User: An arginine with a second arginine right beside it marks a loop of my target, a eukaryotic DUF4326 domain-containing protein. The binder is a nanobody, numbered sequentially rather than by an antibody scheme.

Target: MSVCSIRKKDLNKRGIESFAEWLDRPDSVYIGRRQVYVQGTFNSKWKNPFSVKKYGREGCIQKYREMIVGSELMQDLEELRGKELGCWCFPEKCHGDVLLELLESRRM

Starting nanobody: QVQLVETGGGLVQPGGSLRLSCAASGFEFEFSDFGWARQVPGKGLEWVSYIDNDDDFYYQDSVKGRFTISRDNAKSTVYLQMNSLKPEDTAVYYCATDAFINGRWYPLLSWGQGTQVTVSS

This is the structural model for those sequences.
């Protein structure tokens, strides 16, 4: 399980033409928000609703962690095991790192 | 249950203004995102505007500068202020949401029933 960038330039370096092509892969999970100017995006159930603009990089991640730990999404974490988590912020630290940490803490 | 009810459509002359309202219920409005889409006669459904939970927004080029999307969390209502209306703006306008329910985002939009806007002399 890993976090990756789904920005077009980063996907193109991997030979992937578009977000839609990346998303069609069986091991891909999108964890970002809808961007209406990027075709095929949607608000993932894993989206971080706390923006870097409002809370800063560390603050938005901490708020996301607190939200996830207290939510029913903890029951769904196993869906992410073995998957590539696509986000807009990689390689910057993001909410995808929280999901990796939480899943790793649940080893088996 | 997610409900979206559009109001404010009608017949208006070119150059006129209308304000559409979208009353929302059945989900956590504050964390949800909203959009307006329209069905122009003889064409497919197209996005007009979109606003996320952080008040970042998008406008289609043809309405930029004339239309304004906004939200009022206290009233659980989304608005579309439409100024300088043109005959080409004639369409059924639909409110849509990326709803946040029980601590999770749903990947599919929820839609209202639509409201007709007609711009004609």
């Amino acid at each position: 399980m890993s976090v990756c960038s789904i920005r077009k330039k980063d996907l193109n370096k991997r030979g992937i033409e578009s977000f839609a092509e990346w998303l069609d892969r069986p091991d891909s999970v999108y964890i970002g928000r809808r961007q209406v100017y990027v075709q095929g995006t949607f608000n993932s159930k894993w989206k971080n609703p706390f923006s870097v603009k409002k809370y800063g990089r560390e603050g938005c991640i901490q708020k996301y962690r607190e939200m996830i730990v207290g939510s029913e999404l903890m029951q769904d974490l196993e869906e992410l095991r073995g998957k590539e988590l696509g986000c807009w912020c990689f390689p910057e630290k993001c909410h995808g790192d929280v999901l990796l940490e939480l899943l790793e803490s649940r080893r088996m | 249950q997610v409900q979206l009810v559009e109001t404010g459509g009608g017949l208006v002359q070119p150059g006129g203004s209308l304000r559409l309202s979208c009353a929302a219920s059945g989900f956590e409005f504050e964390f949800s995102d909203f959009g307006w889409a329209r069905q122009v006669p003889g064409k497919g459904l197209e996005w007009v505007s979109y606003i996320d939970n952080d008040d970042d927004f998008y406008y289609q080029d043809s309405v930029k500068g004339r239309f304004t999307i906004s939200r009022d969390n206290a009233k659980s209502t989304v608005y579309l202020q439409m100024n300088s209306l043109k005959p080409e703006d004639t369409a059924v306008y639909y409110c849509a949401t990326d709803a946040f329910i029980n601590g999770r985002w749903y990947p599919l939009l929820s839609w209202g029933q639509g409201t007709q806007v007609t711009v004609s002399s």

How do they meet?

Model: All structures and binding outcomes here are computed, not measured. The site spans loops and helices rich in positive charge. The nanobody's Asp52 and Asp56 form salt bridges with target Arg33, Asp98 with Arg34, and Asp33 with Lys47.

User: Is predicted binding enhanced by W105Q?

Model: No, diminished. Trp105, in the binder's CDR3, rests against target Asn43, Ser44, Lys45, Lys47 and Pro49. Glutamine yields no reliable pose, perhaps because it lacks a broad ring to cover that loop.

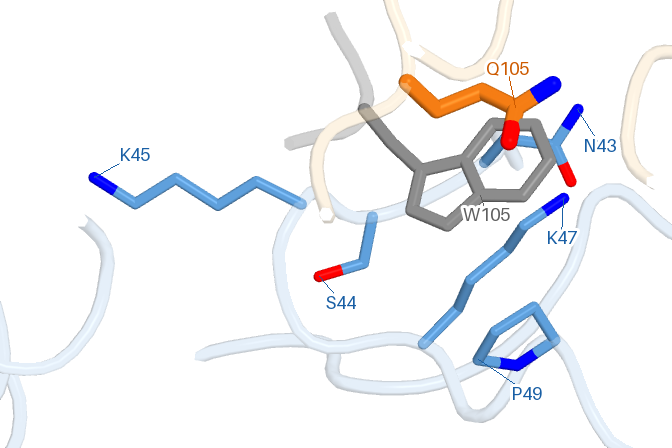
W105Q beside target Asn43, Lys45, Lys47 and Pro49, with the old side chain gray, the new one orange and target residues blue. The close-ups each come from a single predicted structure, whose polar contacts are dashed; the text goes by what most predictions agree on, which may be fewer bonds.

User: Quick sanity check on D33Y/W105F: gain, loss, or wash?

Model: A large predicted loss. The binder's Asp33, in CDR1, pairs with target Lys47 and hydrogen-bonds to Asn43. Tyrosine removes its charge while phenylalanine shrinks the ring at 105. No dependable pose emerges, and either replacement could be responsible.

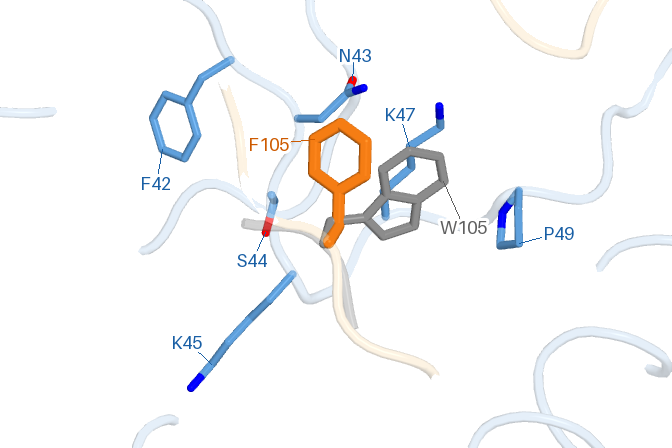
W105F, laid onto the earlier design's pose, with target Asn43, Lys47 and Pro49.

User: Is D52Y a stronger or weaker binder than the running best?

Model: Stronger, by prediction, so it becomes the running best. This CDR2 position trades its salt bridge with target Arg33 for packing against that arginine and a hydrogen bond to Arg34's backbone. Tyrosine's longer reach may outweigh the lost charge.

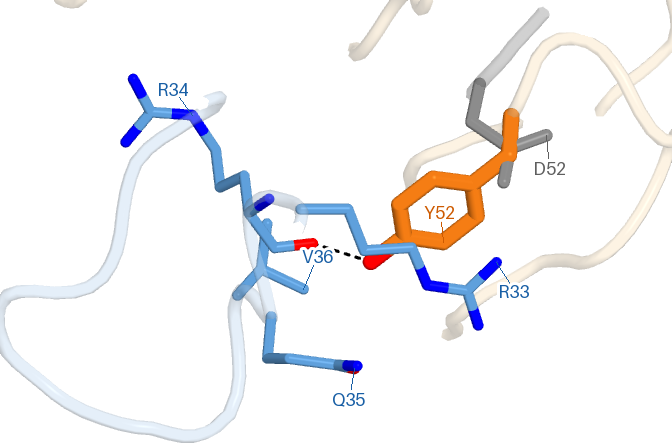
D52Y with target Arg33 and Arg34.

User: Does R104K enhance binding?

Model: No, predicted binding is essentially unaltered, and arginine stays. In CDR3, it bridges to target Asp76 but sits near the like-charged Lys45. Lysine only grazes Glu72, so losing an attraction and a repulsion may cancel out.

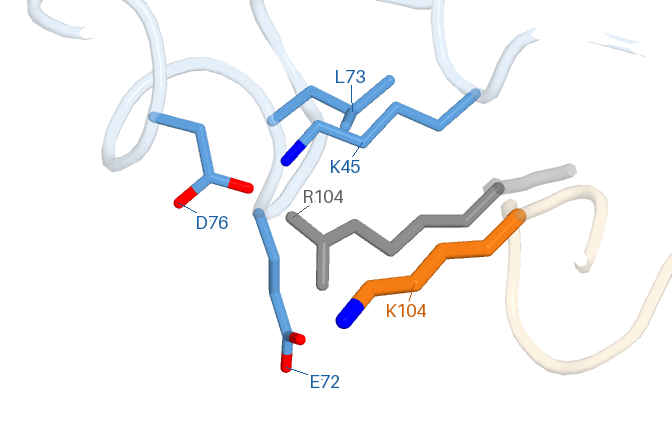
R104K with target Lys45, Glu72 and Asp76.

User: Gain, loss, or wash for D54W/R104K?

Model: A heavy loss in the model. The binder's Asp54, in CDR2, currently bridges to target Arg33 and touches Ser51. Tryptophan spreads across Arg33, Lys47, Pro49 and Ser51 but forfeits the bridge, and binder Asp98 and Pro107 lose packing. Since R104K alone changes little, tryptophan is the likely cause.

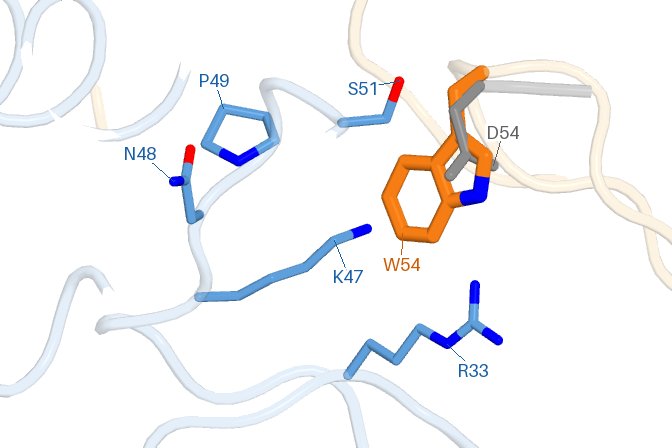
D54W with target Arg33, Lys47, Pro49 and Ser51.

User: Is Y50M stronger or weaker than the running best?

Model: Predicted to be much weaker. Methionine touches target Arg34 and Val36, just as this CDR2 tyrosine does. Elsewhere, binder Asp56 and Leu108 gain packing while Asp98, Pro107 and Leu109 lose some. The rigid ring may organize its neighbors, though the contacts don't fully explain the drop.

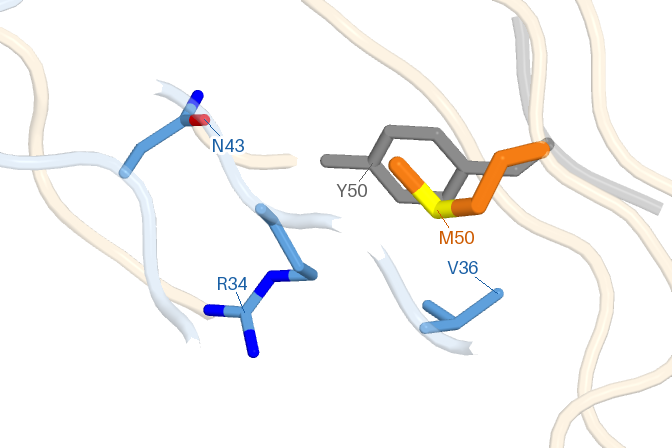
Y50M with target Arg34 and Val36.

User: Is binding enhanced by Y52E/D56S?

Model: Yes, the prediction improves, and both replacements carry forward. Glu52 restores a salt bridge to target Arg33, while Ser56 gives up its own and hydrogen-bonds to Lys53. Binder Asn53 and Asp54 gain backbone hydrogen bonds to target Lys54 and Lys53, respectively, though Asp54 loses its Arg33 bridge. One long acid may serve Arg33 better than several short ones, but neither replacement is isolated.

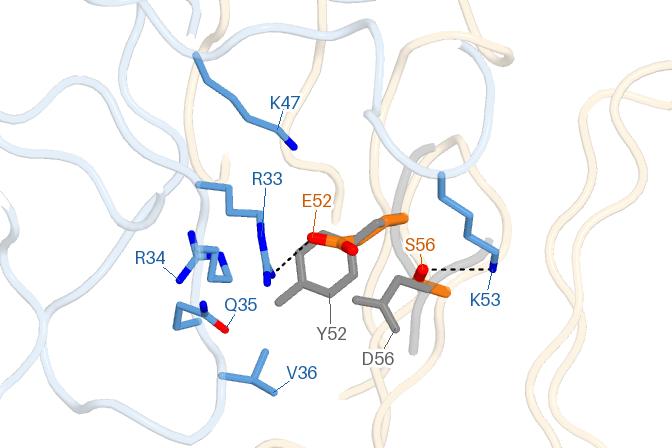
Y52E/D56S with target Arg33, Arg34 and Lys53.

User: Quick check on D33T/N53R: gain, loss, or wash?

Model: A steep predicted loss, with no trustworthy pose. Threonine cannot keep binder Asp33's salt bridge to target Lys47. Arginine displaces the CDR2 asparagine that hydrogen-bonds to Pro49's backbone, adding positive charge near target lysines. Either could hurt.

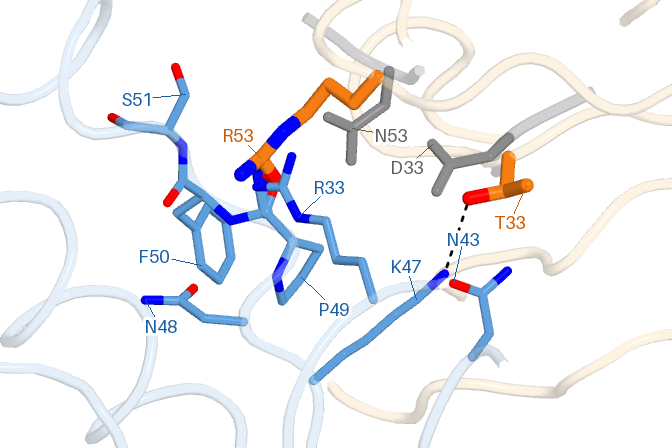
D33T/N53R with target Asn43, Lys47 and Pro49.

User: Is G103T/L108D stronger or weaker than the running best?

Model: Stronger in the model, making it the new running best. In CDR3, Gly103 only brushes target Met67 and Leu73, whereas threonine nestles against Met67 and Ser71 and hydrogen-bonds to the serine. Asp108 makes no steady contact, and binder Leu109 takes over Leu108's packing on Arg34. Some contacts with target Tyr37 and Arg33 disappear. Threonine's fit is a plausible explanation, but the credit belongs to the pair.

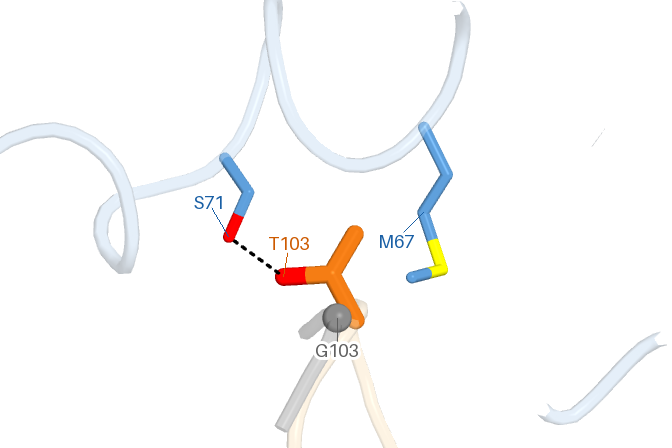
G103T with target Met67 and Ser71.

User: Does D98N/R104K enhance binding?

Model: No, predicted binding is sharply diminished, and the pose becomes uncertain. The binder's Asp98, in CDR3, bridges to target Arg34 and touches Asn43; asparagine keeps the shape but not the charge. Arg104 now only skims Glu72, and R104K is neutral in an earlier background, so suspicion falls on the lost acid.

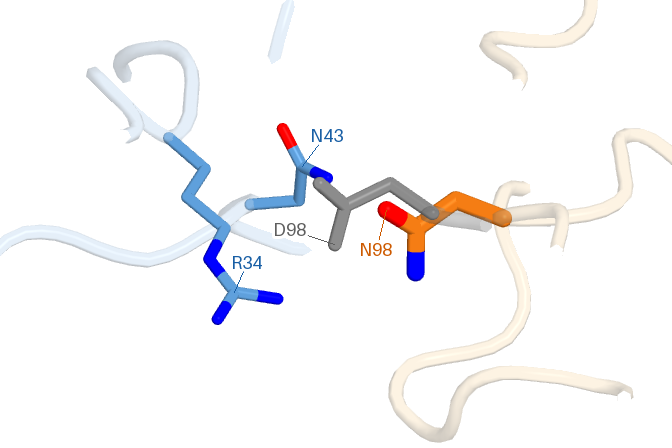
D98N with target Arg34 and Asn43.

User: Gain, loss, or wash with E52A/D98T?

Model: A large computed loss, without a convincing pose. The replacements remove the acids facing target Arg33 and Arg34 together, probably leaving those arginines poorly matched. Their separate costs are unknown.

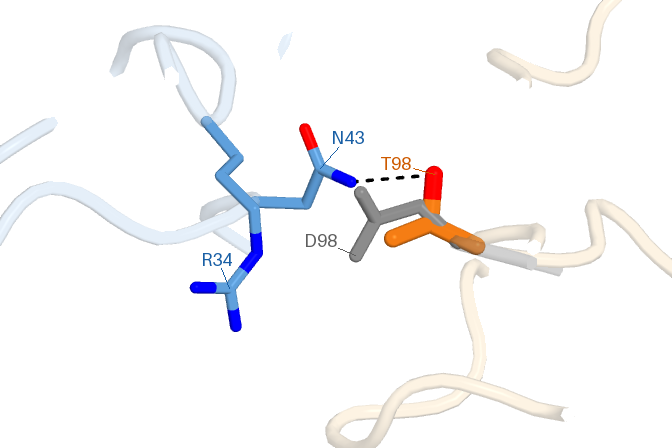
D98T with target Arg34 and Asn43.

User: Is E52W/D98F stronger or weaker than the running best?

Model: Far weaker, as modelled, and no pose is reliable. Aromatic rings can stack on arginine, but here they apparently cannot replace the bridges to target Arg33 and Arg34. Since tyrosine does well at binder position 52, this is no verdict against every ring there.

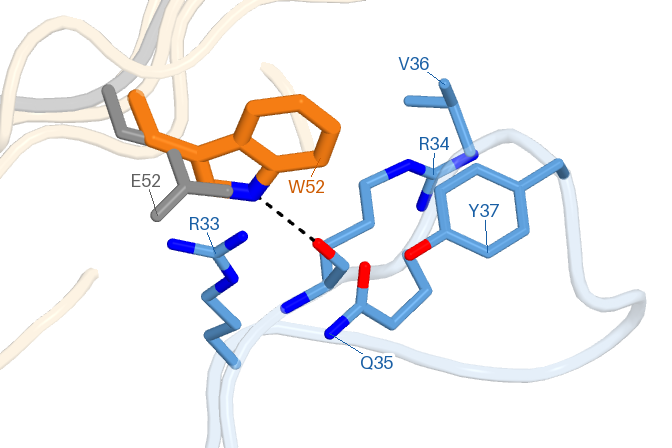
E52W with target Arg33, Arg34 and Val36.

User: Is binding enhanced by E52D/S56D?

Model: No, it is predicted to fall greatly. Asp52 still bridges to target Arg33, and Asp56 bridges to Arg33 and Lys53, where serine now makes only glancing contact. Yet binder Asp54 loses its packing on Lys54, and Thr103 its hydrogen bond to Ser71. Restoring these starting aspartates may shift the fit, so extra salt bridges need not help.

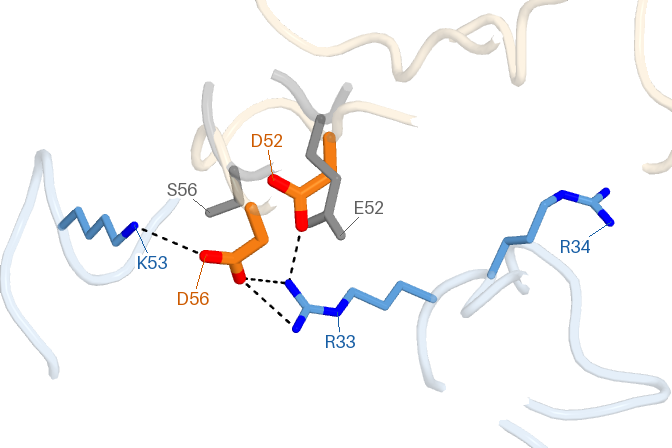
E52D/S56D with target Arg33 and Lys53.

User: Sanity check on Y50K: gain, loss, or wash?

Model: A major predicted loss. Lysine still touches target Val36 but puts positive charge beside Arg34, where tyrosine packs. Binder Trp47 also loses contact with Val36, and Asp54 its hydrogen bond to Ser51. Given the methionine result, the missing ring probably matters alongside repulsion.

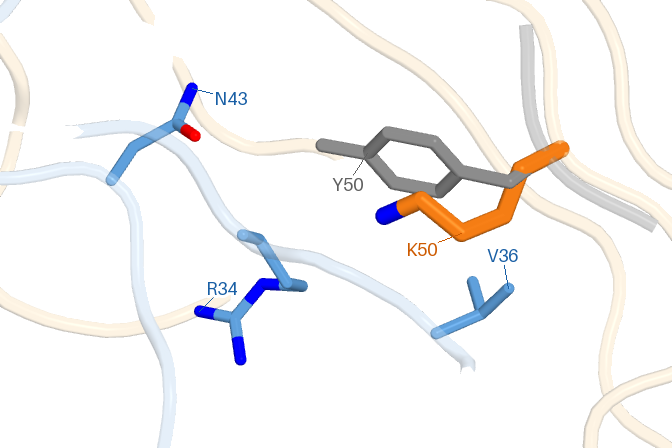
Y50K with target Arg34 and Val36.

User: Is N53L stronger or weaker than the running best?

Model: Much weaker, by prediction. Leucine touches target Pro49 but cannot hydrogen-bond to its backbone as asparagine does. The backbone bond to Lys54 goes too, as do hydrogen bonds from binder Asp54 to Lys53 and Thr103 to Ser71. Asparagine's amide seems to anchor CDR2.

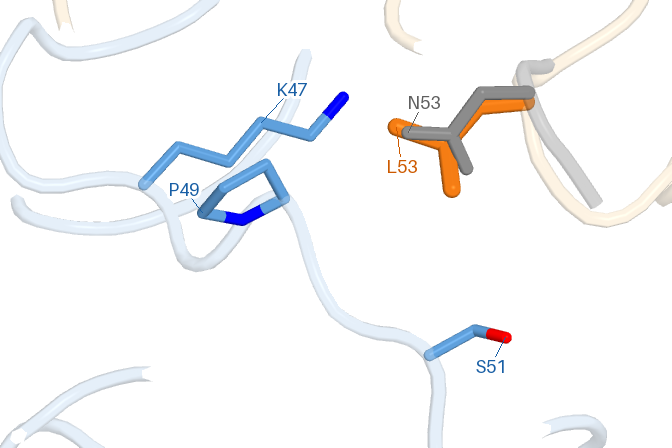
N53L with target Lys47, Pro49 and Ser51.

User: Does S56W/T103L enhance binding?

Model: No, modelled binding is greatly diminished. Trp56 lies against target Tyr37 instead of grazing Lys53. Leu103 keeps the packing on Met67 and Ser71 but has no hydroxyl for the hydrogen bond. Added bulk or the lost bond could be to blame.

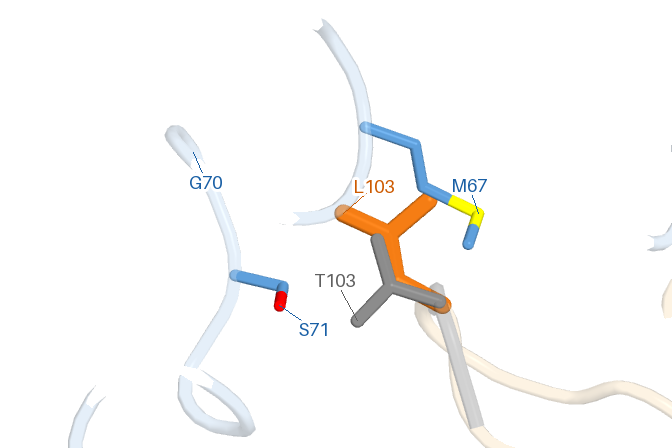
T103L with target Met67, Gly70 and Ser71.

User: Which design comes out best overall?

Model: The one carrying D52E/D56S/G103T/L108D, predicted to bind far better than the start, with a confidently modelled interface.

Its sequence: QVQLVETGGGLVQPGGSLRLSCAASGFEFEFSDFGWARQVPGKGLEWVSYIENDDSFYYQDSVKGRFTISRDNAKSTVYLQMNSLKPEDTAVYYCATDAFINTRWYPDLSWGQGTQVTVSS

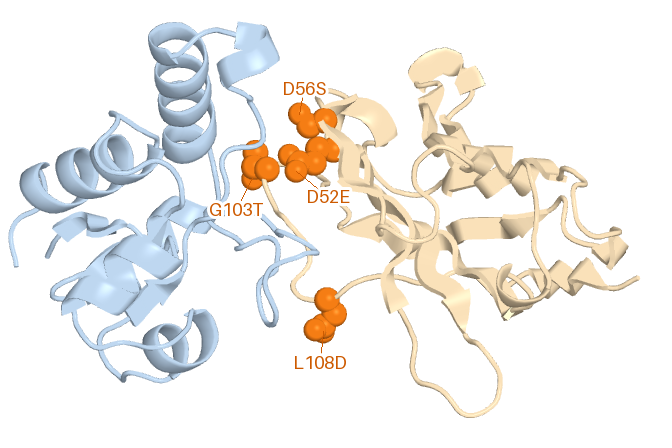
The final complex, target pale blue and binder pale orange, with side chains that differ from the start as orange spheres.

User: What does this target want from a binder?

Model: The predictions favor well-placed acids: binder Glu52 facing target Arg33, Asp98 facing Arg34, and Asp33 facing Lys47, though that evidence comes from paired replacements. They favor broad rings too, with Tyr50 over Arg34 and Val36, and Trp105 along the loop from Asn43 to Pro49.

Small polar side chains complete the fit: binder Asn53 at Pro49's backbone, Asp54 at Ser51, and Thr103 at Met67 and Ser71. Ser56 and Asp108 accompany gains without being isolated, and position 104 accepts arginine or lysine, at least in an earlier background.

The predictions argue against removing the ring at 50 or 105, placing positive charge beside Arg34, swapping those small polar residues for bulky hydrophobic ones, or crowding Arg33 with short acids.